Sequence variants of a nanobody against phosphoribosyl-ATP pyrophosphatase

The target is phosphoribosyl-ATP pyrophosphatase from Candidatus Bathyarchaeota archaeon.

Target sequence: MTLEYLNELFEVIKRRVREKPEGSYVASIVKEGVDRVLGKFGEEAFEFASAVCGSGNKVSEAADLLFHYLIVLAASGIELEDVVKELEGRRRH

Starting nanobody, numbered sequentially rather than by an antibody scheme: QLQLVESGGGLVQAGGSMRLSCAASRNYMIESMGWHRQAPGKQRELVAKITVNKIYYADSVKGRFTISRDNTKNTVYLQMNSLKVEDTAVYYCAARTAYGDSSYWGQGTQVTVSS

Predicted starting complex, target first:
């Protein structure tokens, strides 16, 4: 049930990347270009690592990182399902 | 989970002023915040909304109400001037985030304008 929300969130993100509605955070960083999207992802990765090593809110930073990872996928035309299928294929060796 | 907490309501005489506040308990990607109101027996209506780059007012409050946002505190304010008896309602704070299409709502604060 909770993991099913991840698919819903990804679909929301894809719509915002595609439609770029006014007032959307996702749309705003995508409009600024790929460097902005990748930069935000890198910032969140660093903040998550810092939270793990320190006293920050690890779950909150993990959620921020995951959210921005999904934005990178959507902006790059990568389906979340395909990423999962890639990992599934590796189970066999 | 996002919680919205309104404050500032109460009783005021017609022609008077009142300021409402709404604080979000958590904030990462709040795309818009605003105020709706519902008078007894009426439908809930949008009063004012603020996004990253736009402000919207209902016609009935233009020139009398001002919405503002303190991004450092994730707080939105509604300054209500020249209040009329017909402004009497429960005022609800609303917000939308980047994580879905649904709105979050506060529990509401009563504003009563007496003649």
């Amino acid at each position: 049930m909770t993991l099913e929300y991840l698919n819903e969130l990804f679909e929301v993100i894809k719509r915002r990347v595609r439609e770029k509605p006014e007032g959307s955070y996702v749309a705003s960083i995508v409009k600024e270009g790929v460097d902005r999207v990748l930069g935000k992802f890198g910032e969140e990765a660093f903040e998550f690592a810092s939270a793990v090593c320190g006293s920050g809110n690890k779950v909150s930073e993990a959620a921020d990182l995951l959210f921005h990872y999904l934005i990178v996928l959507a902006a790059s035309g990568i389906e979340l399902e395909d990423v999962v299928k890639e990992l599934e294929g590796r189970r066999r060796h | 989970q996002l919680q919205l907490v309104e404050s500032g309501g109460g009783l005021v005489q017609a022609g008077g002023s009142m300021r409402l506040s709404c604080a979000a308990s958590r904030n990462y990607m709040i795309e818009s915040m605003g105020w709706h109101r519902q008078a007894p027996g009426k439908q809930r209506e949008l009063v004012a909304k603020i996004t990253v780059n736009k402000i919207y007012y209902a016609d009935s409050v233009k020139g009398r109400f001002t919405i503002s946002r303190d991004n450092t505190k994730n707080t939105v304010y509604l300054q209500m001037n020249s209040l009329k008896v017909e402004d009497t309602a429960v005022y609800y704070c609303a917000a939308r985030t980047a994580y879905g299409d649904s709105s979050y709502w506060g529990q509401g604060t009563q504003v009563t304008v007496s003649s």

All structures and effects described here come from computation, and none has been measured in an experiment.

Trial 1 makes the changes p.Met29Leu, p.Glu31Phe, p.Lys54Pro and p.Arg96Glu in the nanobody, and the variant is predicted to bind far more weakly than the start. It has no reliable pose, so we can only ask what the old residues do. Binder Met29 rests on target Tyr25 and binder Lys54 on target Glu22, while binder Arg96 sits near the like charge of target Arg16. Binder Glu31 forms a salt bridge with that arginine and a hydrogen bond to the backbone of target Tyr25. Phenylalanine can do neither, which is one plausible cost among several. The start remains the parent sequence, the best design so far, on which the next changes are made.

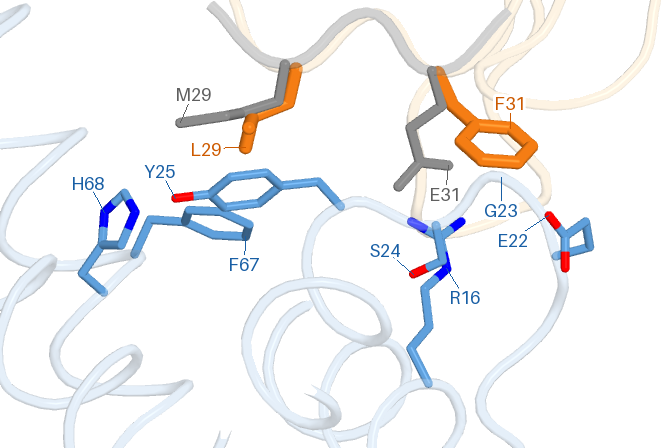
The changes p.Glu31Phe and p.Met29Leu are laid onto the earlier pose, with old side chains in gray, new ones in orange and target residues, including Arg16 and Tyr25, in blue. Only one of the repeated predictions is pictured each time, with dashes for its possible hydrogen bonds; a bond that most other predictions lack is treated as absent in the text.

Trial 2 combines p.Tyr28Leu, p.Tyr99Val, p.Gly100Trp and p.Asp101Asn, and the prediction classes it as strongly affinity-reducing. Binder Tyr28 has no consistent contact, but the CDR3 residues do. Tyr99 lies against target Phe67, the backbones of Tyr99 and Gly100 hydrogen bond to target Tyr5 and Arg16 respectively, and Asp101 pairs with target Arg15 and Arg16. Removing a ring and a charge while adding bulk may be why the variant finds no clear pose.

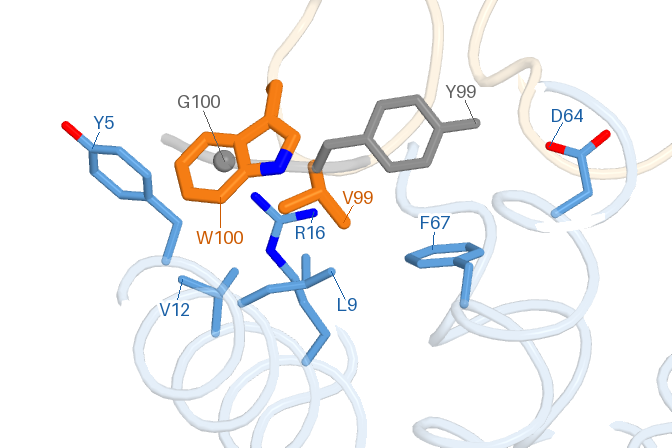
The changes p.Tyr99Val and p.Gly100Trp are shown with target Tyr5, Leu9, Arg16 and Phe67.

Trial 3 is p.Met29Tyr alone, which according to the prediction makes the binder better at holding the target. Methionine at this CDR1 position reaches only target Tyr25, whereas tyrosine also meets target Phe67 and His68. A broad, rigid ring probably suits this aromatic helical surface better than a thin, flexible chain. In CDR2, Thr51 gains a hydrogen bond to target Glu22 and Val52 leaves target Gly23. The variant becomes the parent sequence.

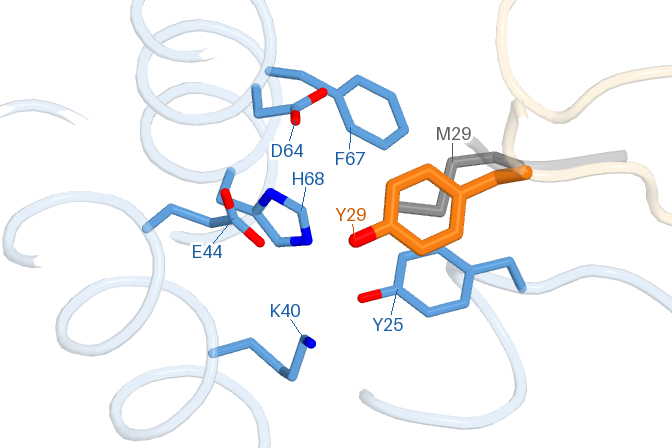
The change p.Met29Tyr is shown among target Tyr25, Lys40, Glu44, Asp64, Phe67 and His68.

Trial 4 brings in p.Arg26Thr, p.Tyr29Gln, p.Thr97Trp and p.Asp101Glu, and modelled binding is far weaker than for the parent sequence. Binder Arg26 and Thr97 only graze target Ser60 and Arg16, respectively. I would sooner suspect the loss of the ring at 29, or the longer acid at 101 fitting poorly against the target arginines, although the new tryptophan could also crowd the site. Without a dependable pose these cannot be separated, and none is kept.

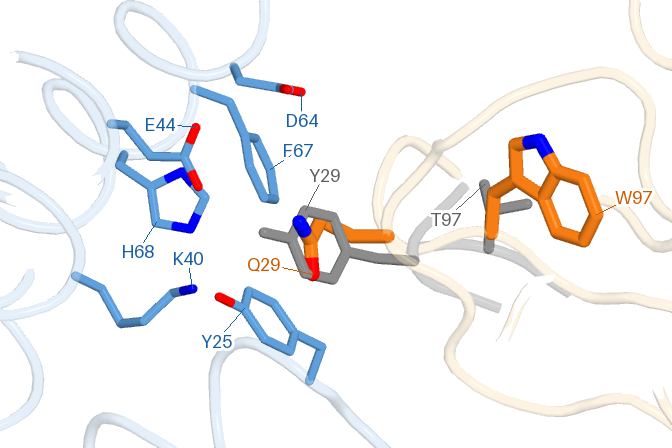
The changes p.Tyr29Gln and p.Thr97Trp appear with target Tyr25, Phe67 and His68.

Trial 5 carries p.Tyr29Asn, p.Tyr56Phe, p.Arg96Gln and p.Tyr99Leu, a set computed to be strongly affinity-reducing. The binder loses both tyrosines that lie on target Phe67, and its placement becomes uncertain. Binder Tyr56 merely brushes target Glu22, so its hydroxyl seems a lesser loss. Neutralizing binder Arg96 might ease repulsion from target Arg16, but any benefit is hidden in this combination.

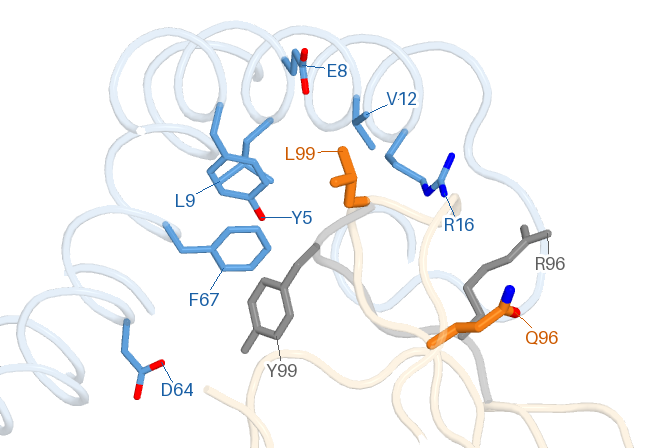
The changes p.Tyr99Leu and p.Arg96Gln appear with target Tyr5, Leu9, Arg16 and Phe67.

In trial 6, p.Glu31Ser, p.Lys54Met, p.Tyr99Arg and p.Asp101Arg are predicted to make the binder much worse at holding the target. No convincing pose emerges. Both acids that pair with target Arg16 are gone, and the new arginines would bring positive charge toward an already positive patch. Repulsion is a reasonable guess, though the binder also gives up the Tyr99 ring on target Phe67 and the lysine against target Glu22.

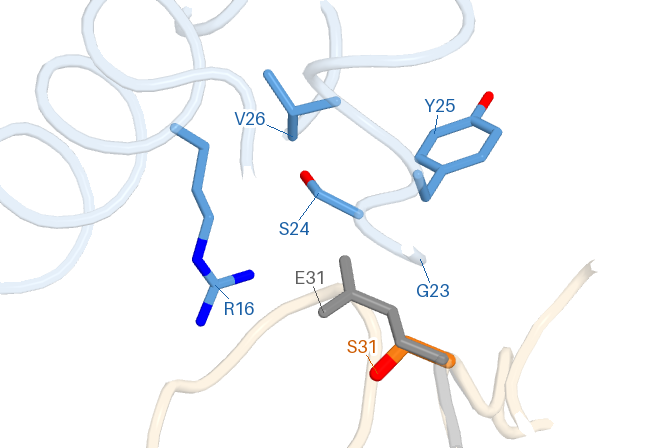
The change p.Glu31Ser is laid onto the earlier pose beside target Arg16, Gly23, Ser24 and Tyr25.

Trial 7 tests p.Ile30Phe, and the variant and the parent sequence are expected to bind about equally. Neither side chain at this CDR1 position keeps a contact with the target. Elsewhere, binder Tyr29 gains a hydrogen bond to target Lys40 and binder Val52 settles against target Gly23 and Tyr25, while binder Thr51 loses its bond to target Glu22. These shifts bring no clear net gain, and Ile30 stays.

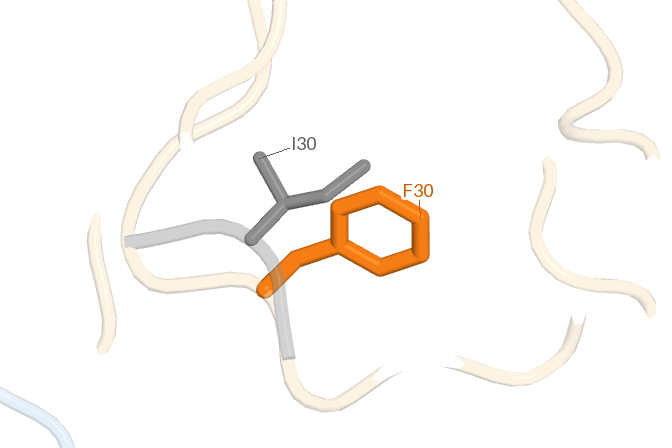
The change p.Ile30Phe is shown with no target residue near enough to draw.

Trial 8 pairs p.Tyr29Met with p.Glu31Gln and is classed by the prediction as strongly affinity-reducing. Returning to methionine gives up the wider aromatic contact, but the starting design docks with Met29, whereas this variant has no settled pose. Since it differs from the start only by Gln31, the charge at 31 probably matters. An amide cannot form the salt bridge to target Arg16 and should be a poorer hydrogen bond acceptor for the backbone of target Tyr25.

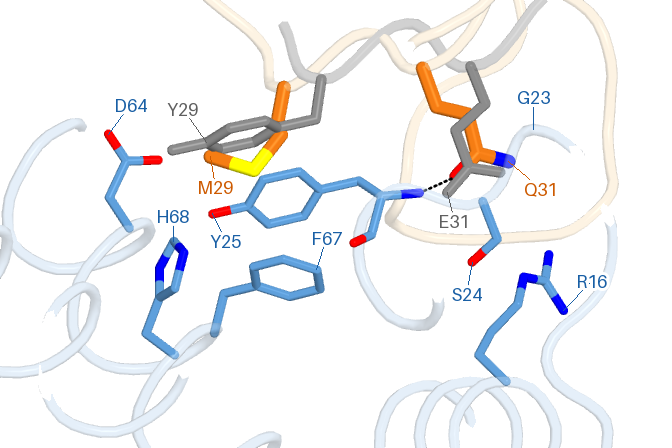
The changes p.Tyr29Met and p.Glu31Gln are shown with target Arg16, Tyr25, Phe67 and His68.

Trial 9 introduces p.Glu31Arg and p.Tyr56Phe, which by prediction leave the binder far less able to hold the target. The model cannot place it with confidence. Given how lightly binder Tyr56 touches target Glu22, the charge reversal is the likelier cause, since it would set an arginine beside target Arg16 in place of a salt bridge partner.

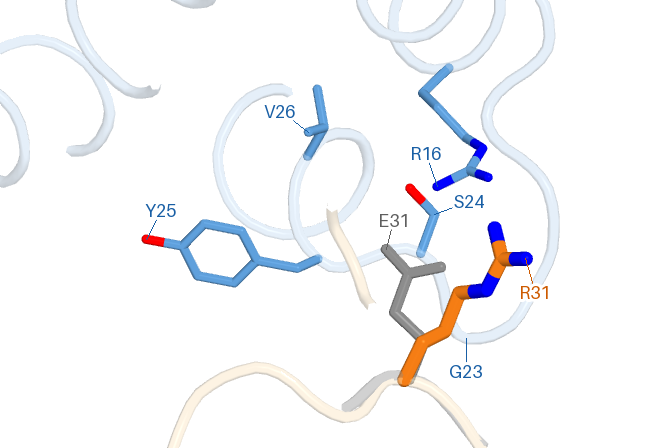
The change p.Glu31Arg is laid onto the earlier pose near target Arg16, Ser24 and Tyr25.

Trial 10 alters CDR3 with p.Ala98Val and p.Tyr99Asp, and predicted binding is far weaker than for the parent sequence. Binder Ala98 lightly touches target Val12, Arg16, Tyr25 and Phe67, so a branched side chain may not fit there. Aspartate at 99 would meanwhile offer a charge to target Phe67 in place of a ring. Either could account for the lack of a reliable pose.

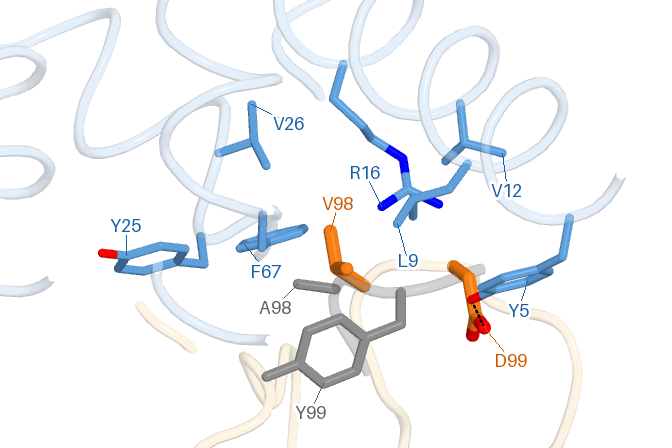
The changes p.Ala98Val and p.Tyr99Asp are shown with target Tyr5, Val12, Arg16, Tyr25 and Phe67.

Trial 11 is the single change p.Ala98Tyr, computed to be strongly affinity-reducing. It is enough by itself to leave the pose undefined. The light contacts around the alanine might look like room to grow, but I read them as the walls of a recess too small for a ring. The parent sequence is still that of trial 3.

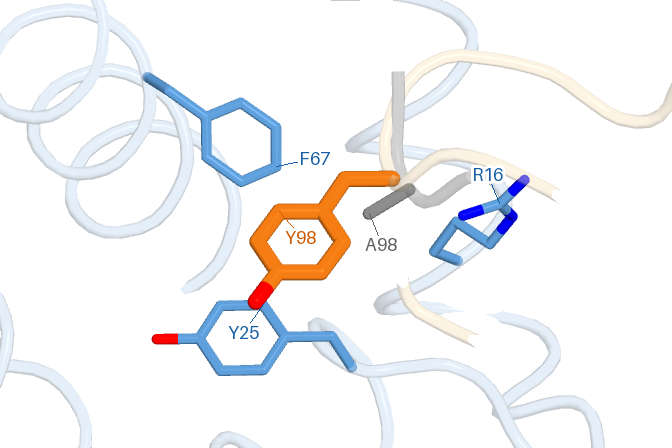
The change p.Ala98Tyr appears beside target Arg16, Tyr25 and Phe67.

In trial 12, p.Glu31Asp and p.Tyr56Asp are predicted to improve the binder's hold on the target. Binder Asp31 keeps the contact with target Ser24 and the hydrogen bond to the target Tyr25 backbone, but drops the salt bridge to target Arg16. The acid's main job may therefore be to engage that backbone, where a loop runs into a helix. Binder Asp56 has no lasting contact. Binder Thr51 and Val52 now lie against target Gly23, and binder Lys54 forms a salt bridge with target Glu22, while the hydrogen bonds from binder Thr51 and Gly100 are lost. Neither change can be credited alone, and both enter the parent sequence.

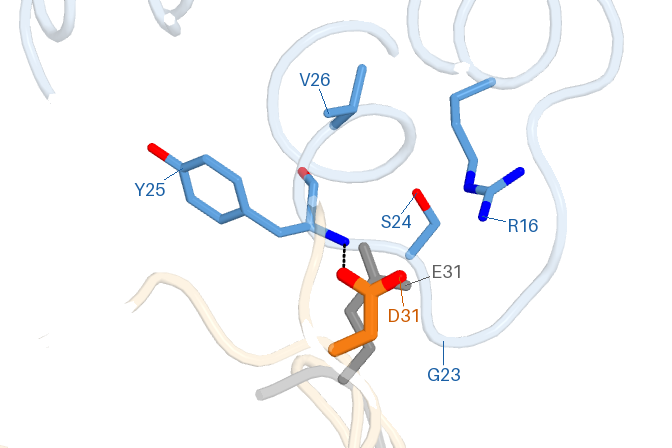
The change p.Glu31Asp is shown with target Arg16, Gly23, Ser24 and Tyr25.

Trial 13 makes p.Val52Ile in CDR2, and the variant is predicted to bind about as well as the parent sequence. Valine touches target Gly23 and Tyr25, while isoleucine touches target Gly23 and Ser28. This looks like an even exchange, and Val52 is retained.

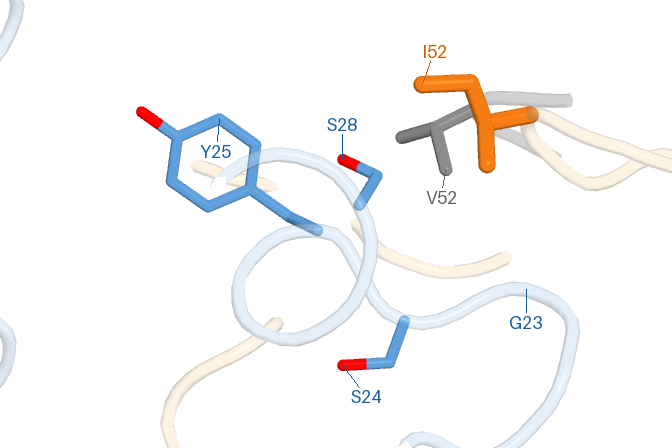
The change p.Val52Ile is shown with target Gly23, Ser24, Tyr25 and Ser28.

Trial 14 combines p.Tyr29Ala and p.Asp31Glu, and its predicted effect is strongly affinity-reducing. In the parent sequence, binder Tyr29 lies against target Tyr25, Asp64, Phe67 and His68 and hydrogen bonds to target Glu44. A methyl group cannot span that surface, and no trustworthy pose remains. Because earlier designs dock with Glu31, the alanine is the stronger suspect.

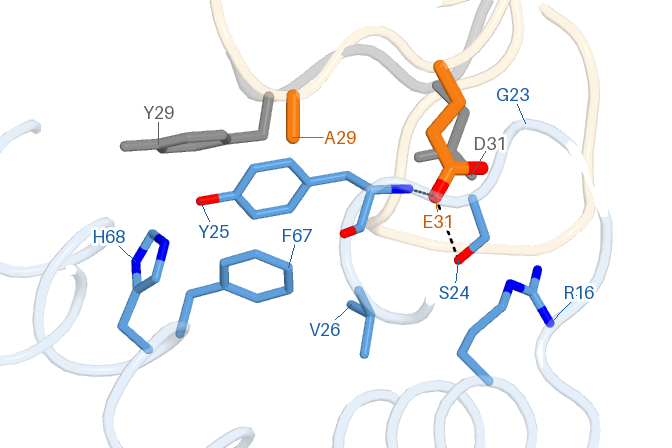
The changes p.Asp31Glu and p.Tyr29Ala appear with target Arg16, Tyr25, Phe67 and His68.

Trial 15 is p.Tyr99Asn alone, which according to the prediction makes the binder much worse at holding the target. Here there is a pose to inspect. Asparagine still hydrogen bonds to target Tyr5, but the packing against target Leu9 and Phe67 disappears. Binder Tyr29 also loses target Phe67, while gaining packing against target Glu44. A polar contact apparently cannot make up for leaving this hydrophobic patch uncovered.

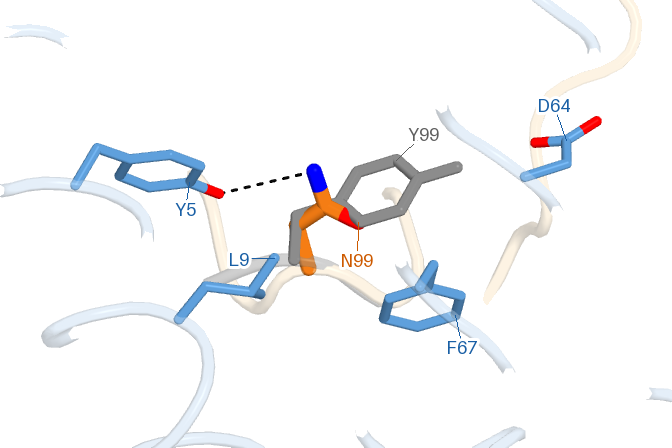
The change p.Tyr99Asn is shown with target Tyr5, Leu9, Asp64 and Phe67.

Trial 16 brings together p.Tyr29Phe, p.Thr51Asn, p.Asn53Asp and p.Gly100Thr, and the variant is modelled to bind more weakly than the parent sequence. Binder Phe29 preserves the ring's packing but has no hydroxyl for target Glu44. Binder Asp53 gains a hydrogen bond to the backbone of target Gly23, yet puts its negative charge beside target Glu22. Binder Asn51 still rests on target Gly23, and the backbone of binder Thr100 bonds to target Arg16. The missing hydroxyl and the repulsion may outweigh the gains, and the set is dropped.

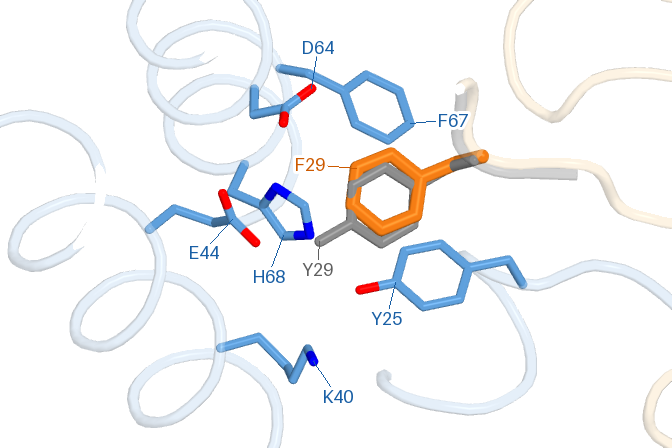
The change p.Tyr29Phe appears among target Tyr25, Lys40, Glu44, Phe67 and His68.

Trial 17 makes p.Ile30Phe, p.Asp56Ser, p.Ser102Gly and p.Ser103Thr, and the prediction classes the set as affinity-enhancing. Binder Phe30 just grazes target Tyr25, the other changed positions have no consistent contact before or after, and binder Lys54 loses its salt bridge to target Glu22. The contacts do not explain the gain. An effect on loop shape is possible, but no single change can be credited, and p.Ile30Phe alone makes little difference in trial 7. All four are carried forward.

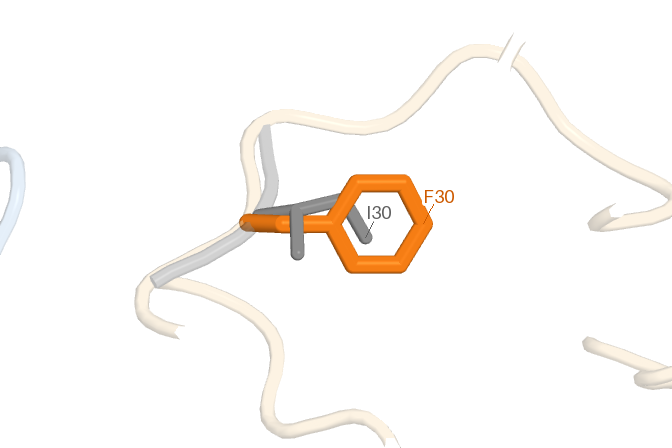
The change p.Ile30Phe is shown in close-up, with no target residue within drawing distance.

The trial 17 variant is the best of the series and is predicted to bind far better than the start. It carries p.Met29Tyr, p.Ile30Phe, p.Glu31Asp, p.Tyr56Ser, p.Ser102Gly and p.Ser103Thr, and its interface is modelled with confidence.

Final sequence: QLQLVESGGGLVQAGGSMRLSCAASRNYYFDSMGWHRQAPGKQRELVAKITVNKISYADSVKGRFTISRDNTKNTVYLQMNSLKVEDTAVYYCAARTAYGDGTYWGQGTQVTVSS

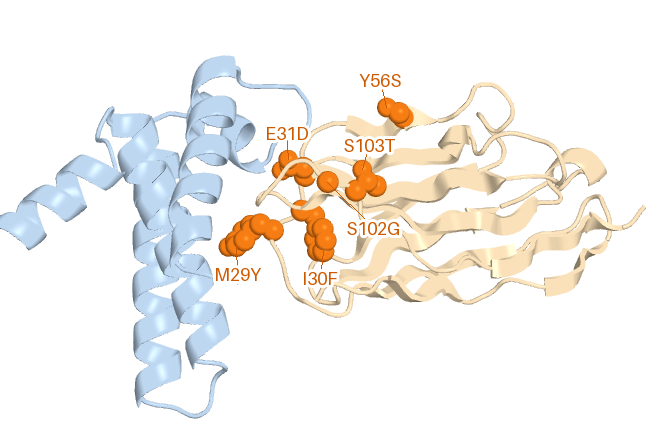
The whole final complex is shown with the target in pale blue, the binder in pale orange and the side chains that differ from the start as orange spheres.

Against this target, the predictions favor an aromatic residue from each of CDR1 and CDR3 meeting at target Phe67. Tyrosine does best at binder position 29, where its ring also covers target Tyr25 and His68 and it hydrogen bonds to target Lys40 and Glu44. Binder Tyr99 covers target Leu9 and Phe67, with its backbone bonded to target Tyr5. Beside it, position 98 is best kept as small as alanine.

The predictions also favor an acid at binder position 31, aspartate in the best design, to engage the backbone of target Tyr25. Binder Asp101 is worth keeping for its salt bridges to target Arg15 and Arg16, although it is only ever replaced alongside other changes. In CDR2, modest side chains at 51 and 52 lie against target Gly23, with valine or isoleucine serving at 52. The changes to avoid, as far as these models go, are removing either ring, adding bulk at 98, neutralizing or reversing the acids at 31 and 101 and, less certainly, placing an acid next to target Glu22.